Interviewer: The target is a glutathione transferase from Rhabditina: MPSYKLTYFAVRGLAEPARLLFHLAGVPFEDERLTFGDGSWEKLKDKTPMGQMPVLNVDGFEIPQSAAITRYLARKFGFAGKTPEEEAWVDAVVDQFKDFFGEFRKLIIAQRAGKSVEEIEKLTKEVINPAVSSFFKILNGLLEKSKSGYLIGDSITFADLFIAEDMQSLKNFGFLNATEQPKIAAHLEKVYSHPKLKSYIASRPVTEI

The starting design is a 67-residue minibinder: GSEERERVRRIVAARIRERAKEPNSDDALGELAQELRREFGAEGVDLDLVDEIFEELLEKFGFMSFL

Backbone model:
Amino acid sequence: MPSYKLTYFAVRGLAEPARLLFHLAGVPFEDERLTFGDGSWEKLKDKTPMGQMPVLNVDGFEIPQSAAITRYLARKFGFAGKTPEEEAWVDAVVDQFKDFFGEFRKLIIAQRAGKSVEEIEKLTKEVINPAVSSFFKILNGLLEKSKSGYLIGDSITFADLFIAEDMQSLKNFGFLNATEQPKIAAHLEKVYSHPKLKSYIASRPVTEI
Amino acid sequence: GSEERERVRRIVAARIRERAKEPNSDDALGELAQELRREFGAEGVDLDLVDEIFEELLEKFGFMSFL
């Protein structure tokens, strides 16, 4: 059995789908969480394959990029889709998440930069709200067609893990509520109540993202 | 110049490290940015320099690495 070490910051962020996947599969791993601002990332960055986190180490072999890491694990553990067509759709959903996050991160950047209330409100109205609305339309479309309650196929895949974590973050930022988005809220609850995930989720550090 | 930039960088780095320990660090960092603008602005420091250094240090400390 390979030795797995996942390295990221002490937030859910882009590493959490992979952390969830280890728990879903019942596979032990070292969950290394670096503290922001203590110098640890500064010392490590130039030693990583692409100067970025998360990084997965598998018996000394390093894999960068959150989607690549999670897909690699999902294929090994059987959560990447049951057919080539399901695998393609799982990848498409994760790619769509990445497109959406490219827009949403602008809010996080603006907040951290201390932009004015007026600047935040303008960004939210002109960029964030349209991006959220478009993304919710896509997710609702998939969930409306779903018989399993999962996004693709009849069982959980790593697409569900990426989307559930993203939706939890949107909920924390005030962009998701169950009254307005009942199908998306139900999906989040379904993933979070999964027998293999619920104990970890209840005990993990609480973070806004 | 160079002496002012290094002083600003040193102060901002220390303040980010301290503030990043708080829950909801995104809100706390945004509040810190405004505090630094007020404090350095009162000293006559160019606010574009303050913002530039703040954003550079956020990237250096990894707060932008999930993006």

How does it sit?

Designer: Its second and third helices and its tail gather around target R112, while its first helix meets target G37. The tail also reaches target F9, F36, W41 and I109. Every structure and binding effect here is a computed prediction, not a measurement.

Interviewer: What happens with F to L at position 63 of the binder?

Designer: F63, in the tail loop, rests against target F36 and R112, and its backbone hydrogen-bonds to that arginine. Predicted affinity decreases, so the start remains the baseline. The variant has no reliable placement; this interface may depend on the ring's packing.

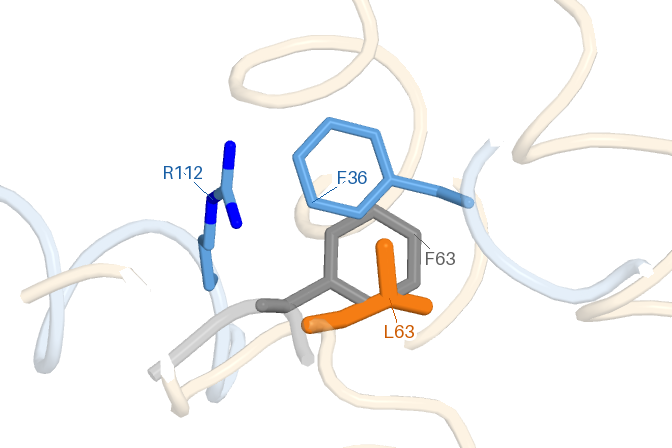
F to L at position 63, with the old side chain gray, the new one orange, and target F36 and R112 blue. The close-ups each come from a single predicted structure, whose polar contacts are dashed; the discussion ignores those that don't recur across predictions.

Interviewer: And F to H at position 61 with G to A at position 62?

Designer: F61, on helix 3, lies against target G37 and E42; G62, in the loop, grazes target F9, F36 and W41. Predicted affinity is lower, and neither change is kept. The pose is uncertain, and their effects cannot be separated.

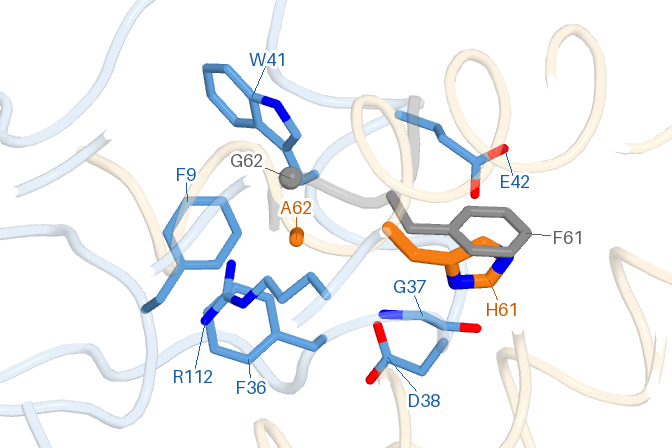
F to H at position 61 and G to A at position 62, overlaid on the earlier pose near target F36, G37, W41 and E42.

Interviewer: What about G to H at position 30?

Designer: G30, on helix 2, skims target Q111, R112 and G114. Histidine lowers predicted affinity, so glycine stays. No dependable pose emerges, perhaps because a ring cannot fit where the helix passes so close.

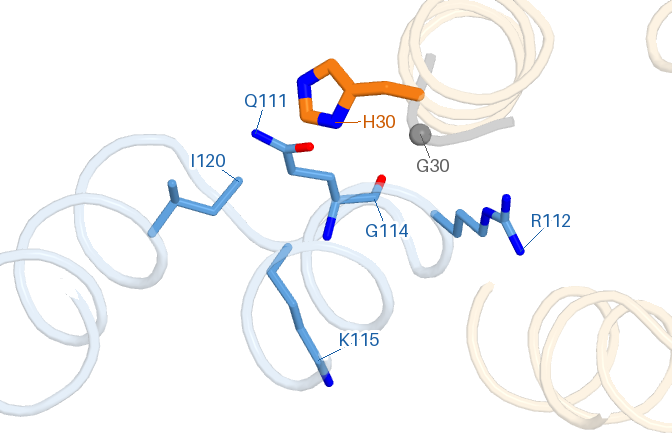
G to H at position 30, beside target Q111, R112 and G114.

Interviewer: How about S to M at position 25 with F to Y at position 54?

Designer: S25, on helix 2, has no consistent contact, and F54, on helix 3, only brushes target R112 and A113. Predicted affinity increases, making this the baseline. M25 meets target F36, while Y54 lies against target A113 and hydrogen-bonds to the target's R112 backbone, presumably through its added hydroxyl. Binder L29 also gains contact with that arginine. Either change, or both, could be responsible.

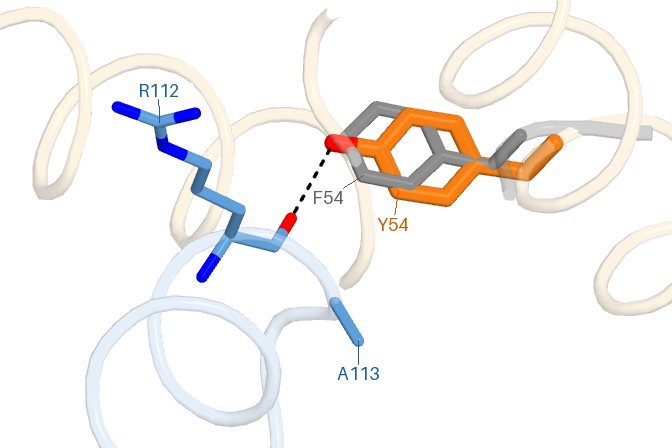
F to Y at position 54, with target R112 and A113.

Interviewer: What does L to W at position 29 do?

Designer: L29, on helix 2, now leans on target R112. With tryptophan, predicted affinity is lower, and leucine is retained. The binder cannot be placed with confidence; the double ring may be too bulky here.

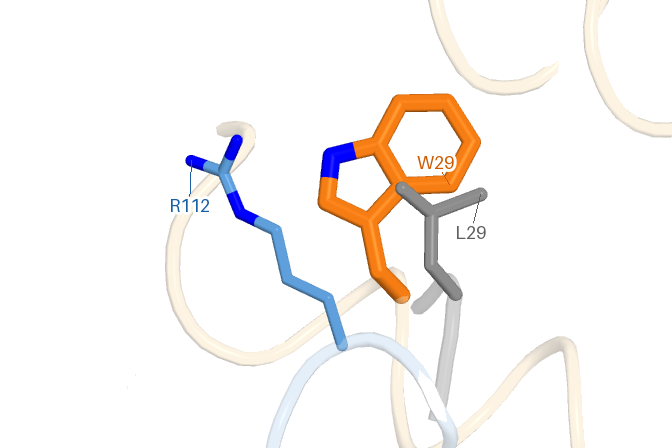
L to W at position 29, next to target R112.

Interviewer: And R to I at position 17?

Designer: R17 reaches from helix 1 to target G37. Predicted affinity decreases, leaving the baseline as it is. The new pose is unreliable, but short, branched isoleucine plausibly lacks the reach or charge that suits this target loop.

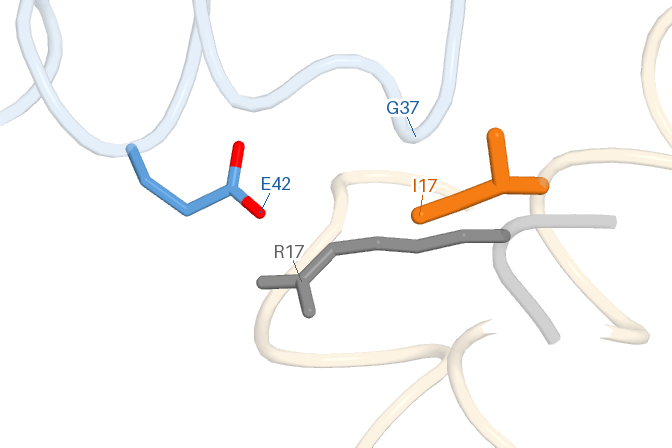
R to I at position 17, near target G37 and E42.

Interviewer: What comes of D to T at position 26?

Designer: D26, on helix 2, forms a salt bridge with target R112 but sits near the similarly negative target E208. Predicted affinity is far higher, and T26 joins the baseline. It nestles against target I108, Q111, R112 and F173, hydrogen-bonds to target R112 and E208, and bonds to the latter through its backbone too. Relief from repulsion, plus a methyl for packing and a hydroxyl for bonding, probably outweighs the lost salt bridge.

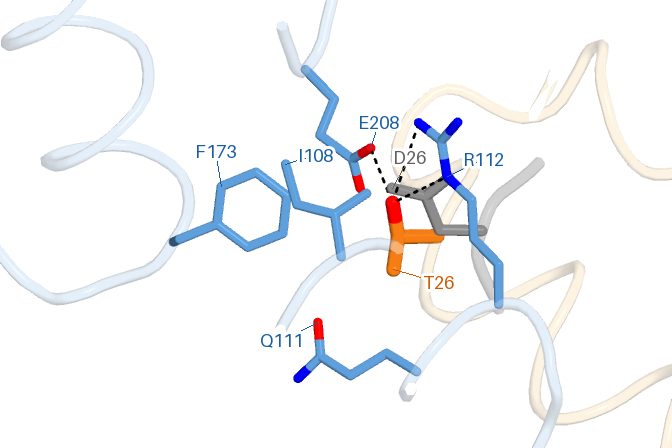
D to T at position 26, among target I108, Q111, R112, F173 and E208.

Interviewer: How does Q to H at position 34 fare?

Designer: Q34, on helix 2, hydrogen-bonds to the backbone of target G114. Predicted affinity is essentially unchanged, so glutamine stays. Histidine keeps the bond and adds some packing there, suggesting that either polar side chain serves.

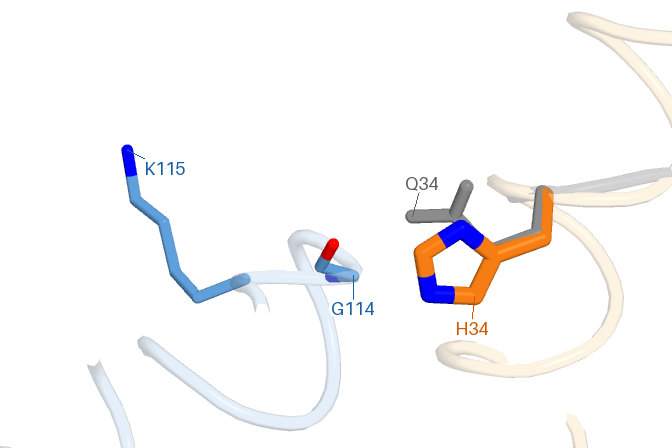
Q to H at position 34, beside target G114 and K115.

Interviewer: And G to F at position 62?

Designer: G62 only grazes target F9, F36 and W41. Predicted affinity decreases sharply, and the change is dropped. The ring reaches target F36, but the binder shifts. Its A20 gains contact with target F36, and its M25 and G30 with target R112, while its K60 and F61 lose their hold on target E42, and F61 on target G37. Glycine's small size or flexibility may let helix 3 seat itself.

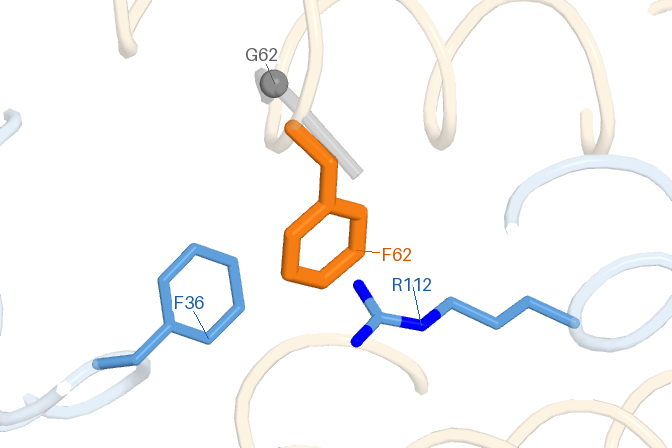
G to F at position 62, near target F36 and R112, with the old binder overlaid on the new pose.

Interviewer: What about T to E at position 26 with F to W at position 63?

Designer: T26 holds its network around target R112 and E208; F63 touches target F36 and bonds through its backbone to target R112. Predicted affinity is much lower, so the baseline stands. E26 still touches the arginine but loses the hydrogen bonds and returns negative charge to target E208's vicinity, a likely cost. W63 meets target F36 and R112. Despite some new contacts elsewhere, binder M64 loses target I109. This trial alone cannot divide the blame.

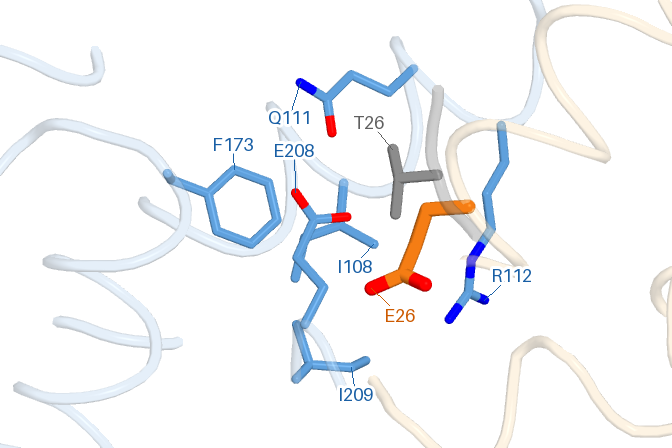
T to E at position 26, with target I108, R112, F173 and E208.

Interviewer: And F to W at position 63 alone?

Designer: F63 starts with the same packing and backbone bond. Predicted affinity decreases, and tryptophan is set aside. Both interactions survive, so the contacts don't explain the loss. The pair's larger drop suggests that E26 does harm of its own.

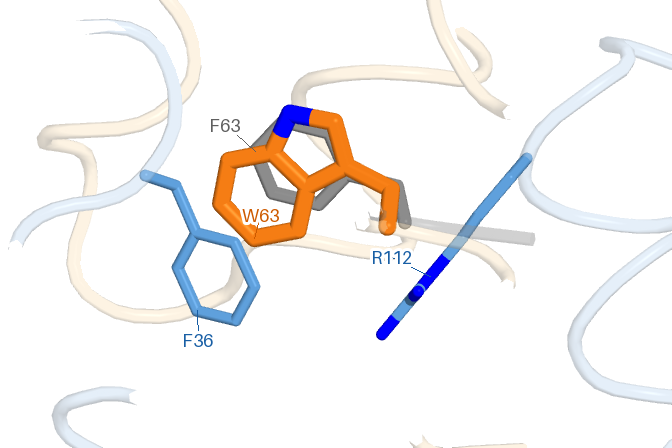
F to W at position 63, beside target F36 and R112.

Interviewer: What follows from E to D at position 55?

Designer: E55, on helix 3, scarcely reaches target A113 and K115. Predicted affinity holds about level, and E55 remains. Aspartate makes no lasting contact, so this position seems peripheral.

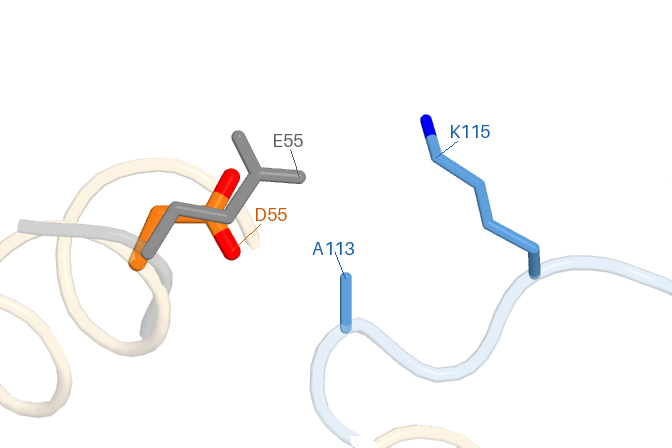
E to D at position 55, near target A113 and K115.

Interviewer: What does F to L at position 63 do on this baseline?

Designer: F63 has its contact with target F36 and its backbone bond to target R112. Predicted affinity increases, and L63 is carried forward. Leucine preserves both, so the contacts leave the gain unexplained. The same change lowers predicted affinity in the starting design, where the ring also lies against the arginine. Perhaps M25, T26 and Y54 now anchor the binder enough to make that ring dispensable.

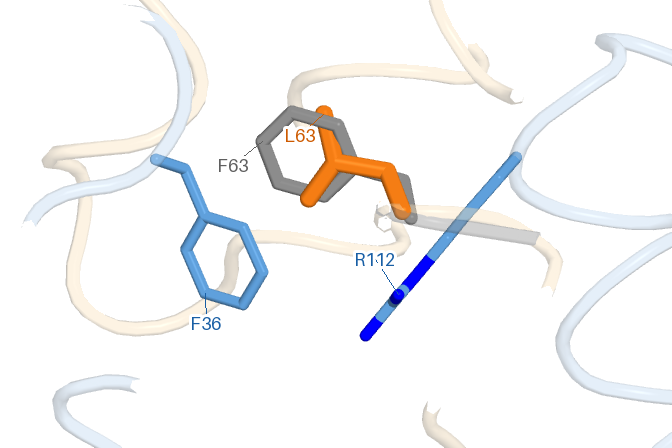
F to L at position 63, with target F36 and R112.

Interviewer: How about F to D at position 66?

Designer: In this baseline, the tail's F66 makes just a backbone hydrogen bond to target Y8. Predicted affinity is higher with aspartate, which is kept. D66 hydrogen-bonds to target W41 and forms a salt bridge with target K45, while binder L67 regains a backbone bond to target R105. The carboxylate appears to use polar partners that a phenyl ring cannot.

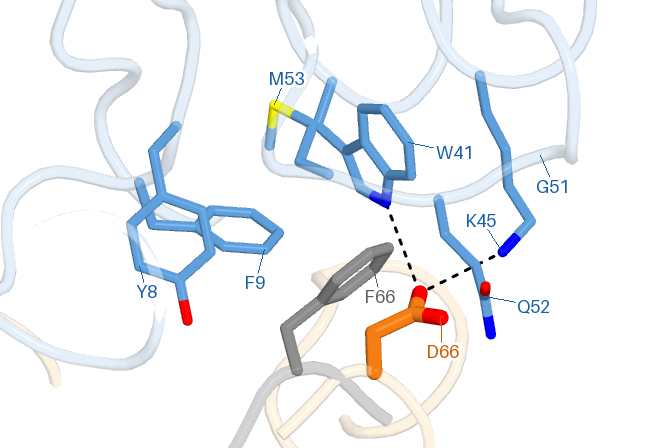
F to D at position 66, near target Y8, W41 and K45.

Interviewer: And L to K at position 29?

Designer: L29 still rests on target R112. There is a large decrease in predicted affinity, so leucine stays. K29 merely brushes target Q111. Although the tail gains contacts, binder R17 loses target D38, binder M25 its backbone bond to target E208, and binder T26 its packing with target I108. A positive charge beside the arginine probably unsettles this region.

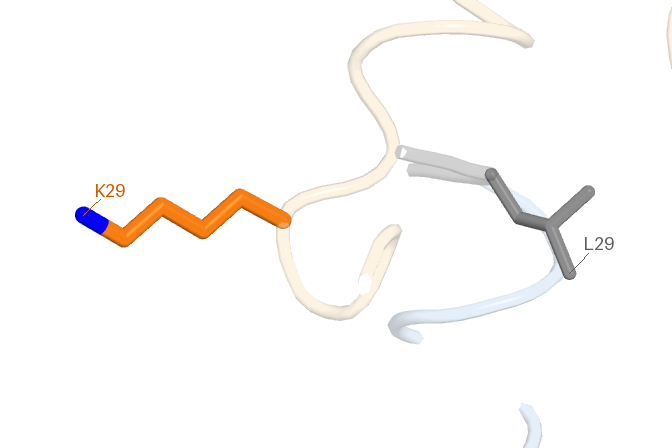
L to K at position 29, with the old binder overlaid on the new pose.

Interviewer: What happens with R to E at position 17?

Designer: R17 now lies against target G37 and D38. Predicted affinity is lower, and arginine is retained. Glutamate touches the same residues, but binder D66 loses its links to target W41 and K45. An acid near target D38 may be unfavorable; with isoleucine also lowering predicted affinity, a long, positive side chain seems preferred.

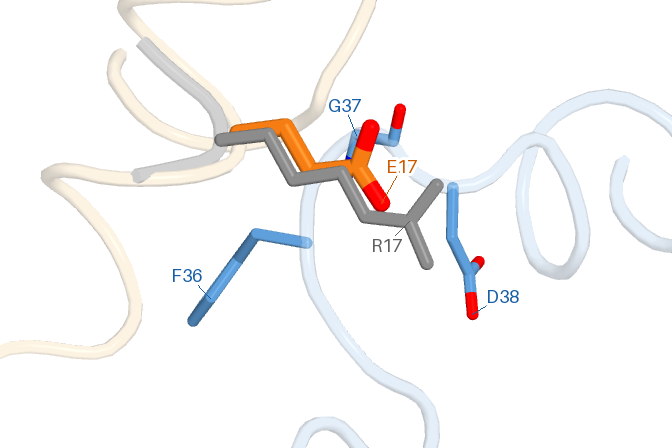
R to E at position 17, beside target F36, G37 and D38.

Interviewer: And F to L at position 61?

Designer: F61 spans target G37 and E42. Predicted affinity decreases, so the baseline holds. Leucine reaches only the glycine, and binder K60 also loses target E42. The broader ring likely keeps this end of helix 3 seated.

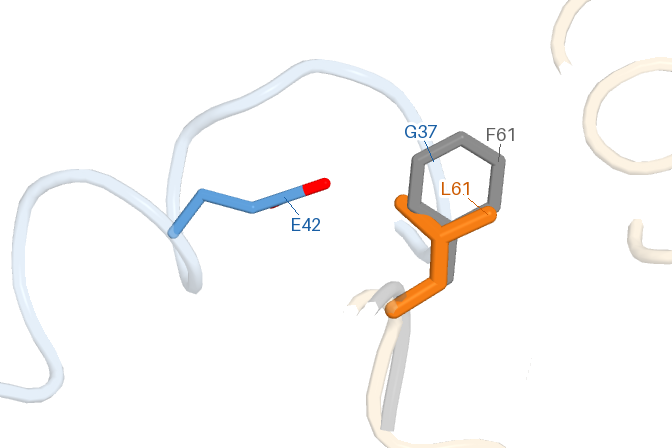
F to L at position 61, with target G37 and E42.

Interviewer: Which design ranks highest overall?

Designer: The one carrying M25, T26, Y54, L63 and D66, with a confidently modelled interface and far higher predicted affinity than the start: GSEERERVRRIVAARIRERAKEPNMTDALGELAQELRREFGAEGVDLDLVDEIYEELLEKFGLMSDL

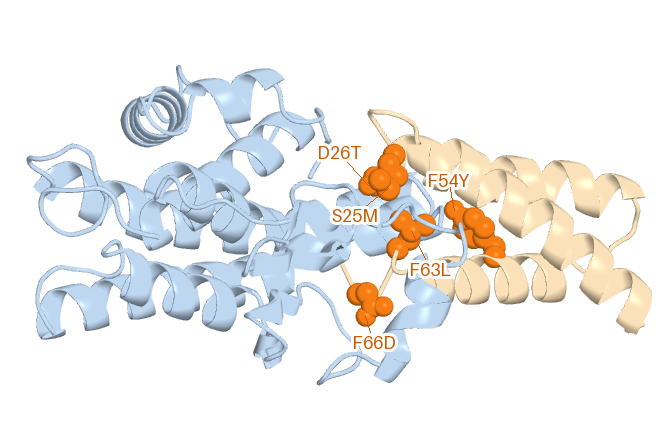
The whole final complex, with the target pale blue, the binder pale orange, and side chains that differ from the start as orange spheres.

Interviewer: What does this target want from a binder?

Designer: The predictions favor surrounding target R112 with uncharged packing and hydrogen bonds: a small hydroxyl-bearing residue at binder position 26, leucines at 29 and 58, and the backbone at 63. Binder Y54 bonds to that arginine's backbone and binder M25 covers target F36, though their benefit is seen only as a pair.

Elsewhere on the binder, they favor arginine at 17, phenylalanine at 61, and an acid at 66 facing target W41 and K45. Leucine suits 63, but only in the later setting. They disfavor negative charge at 17 or 26, lysine at 29, tryptophan at 29 or 63, and bulky replacements for the glycines at 30 and 62.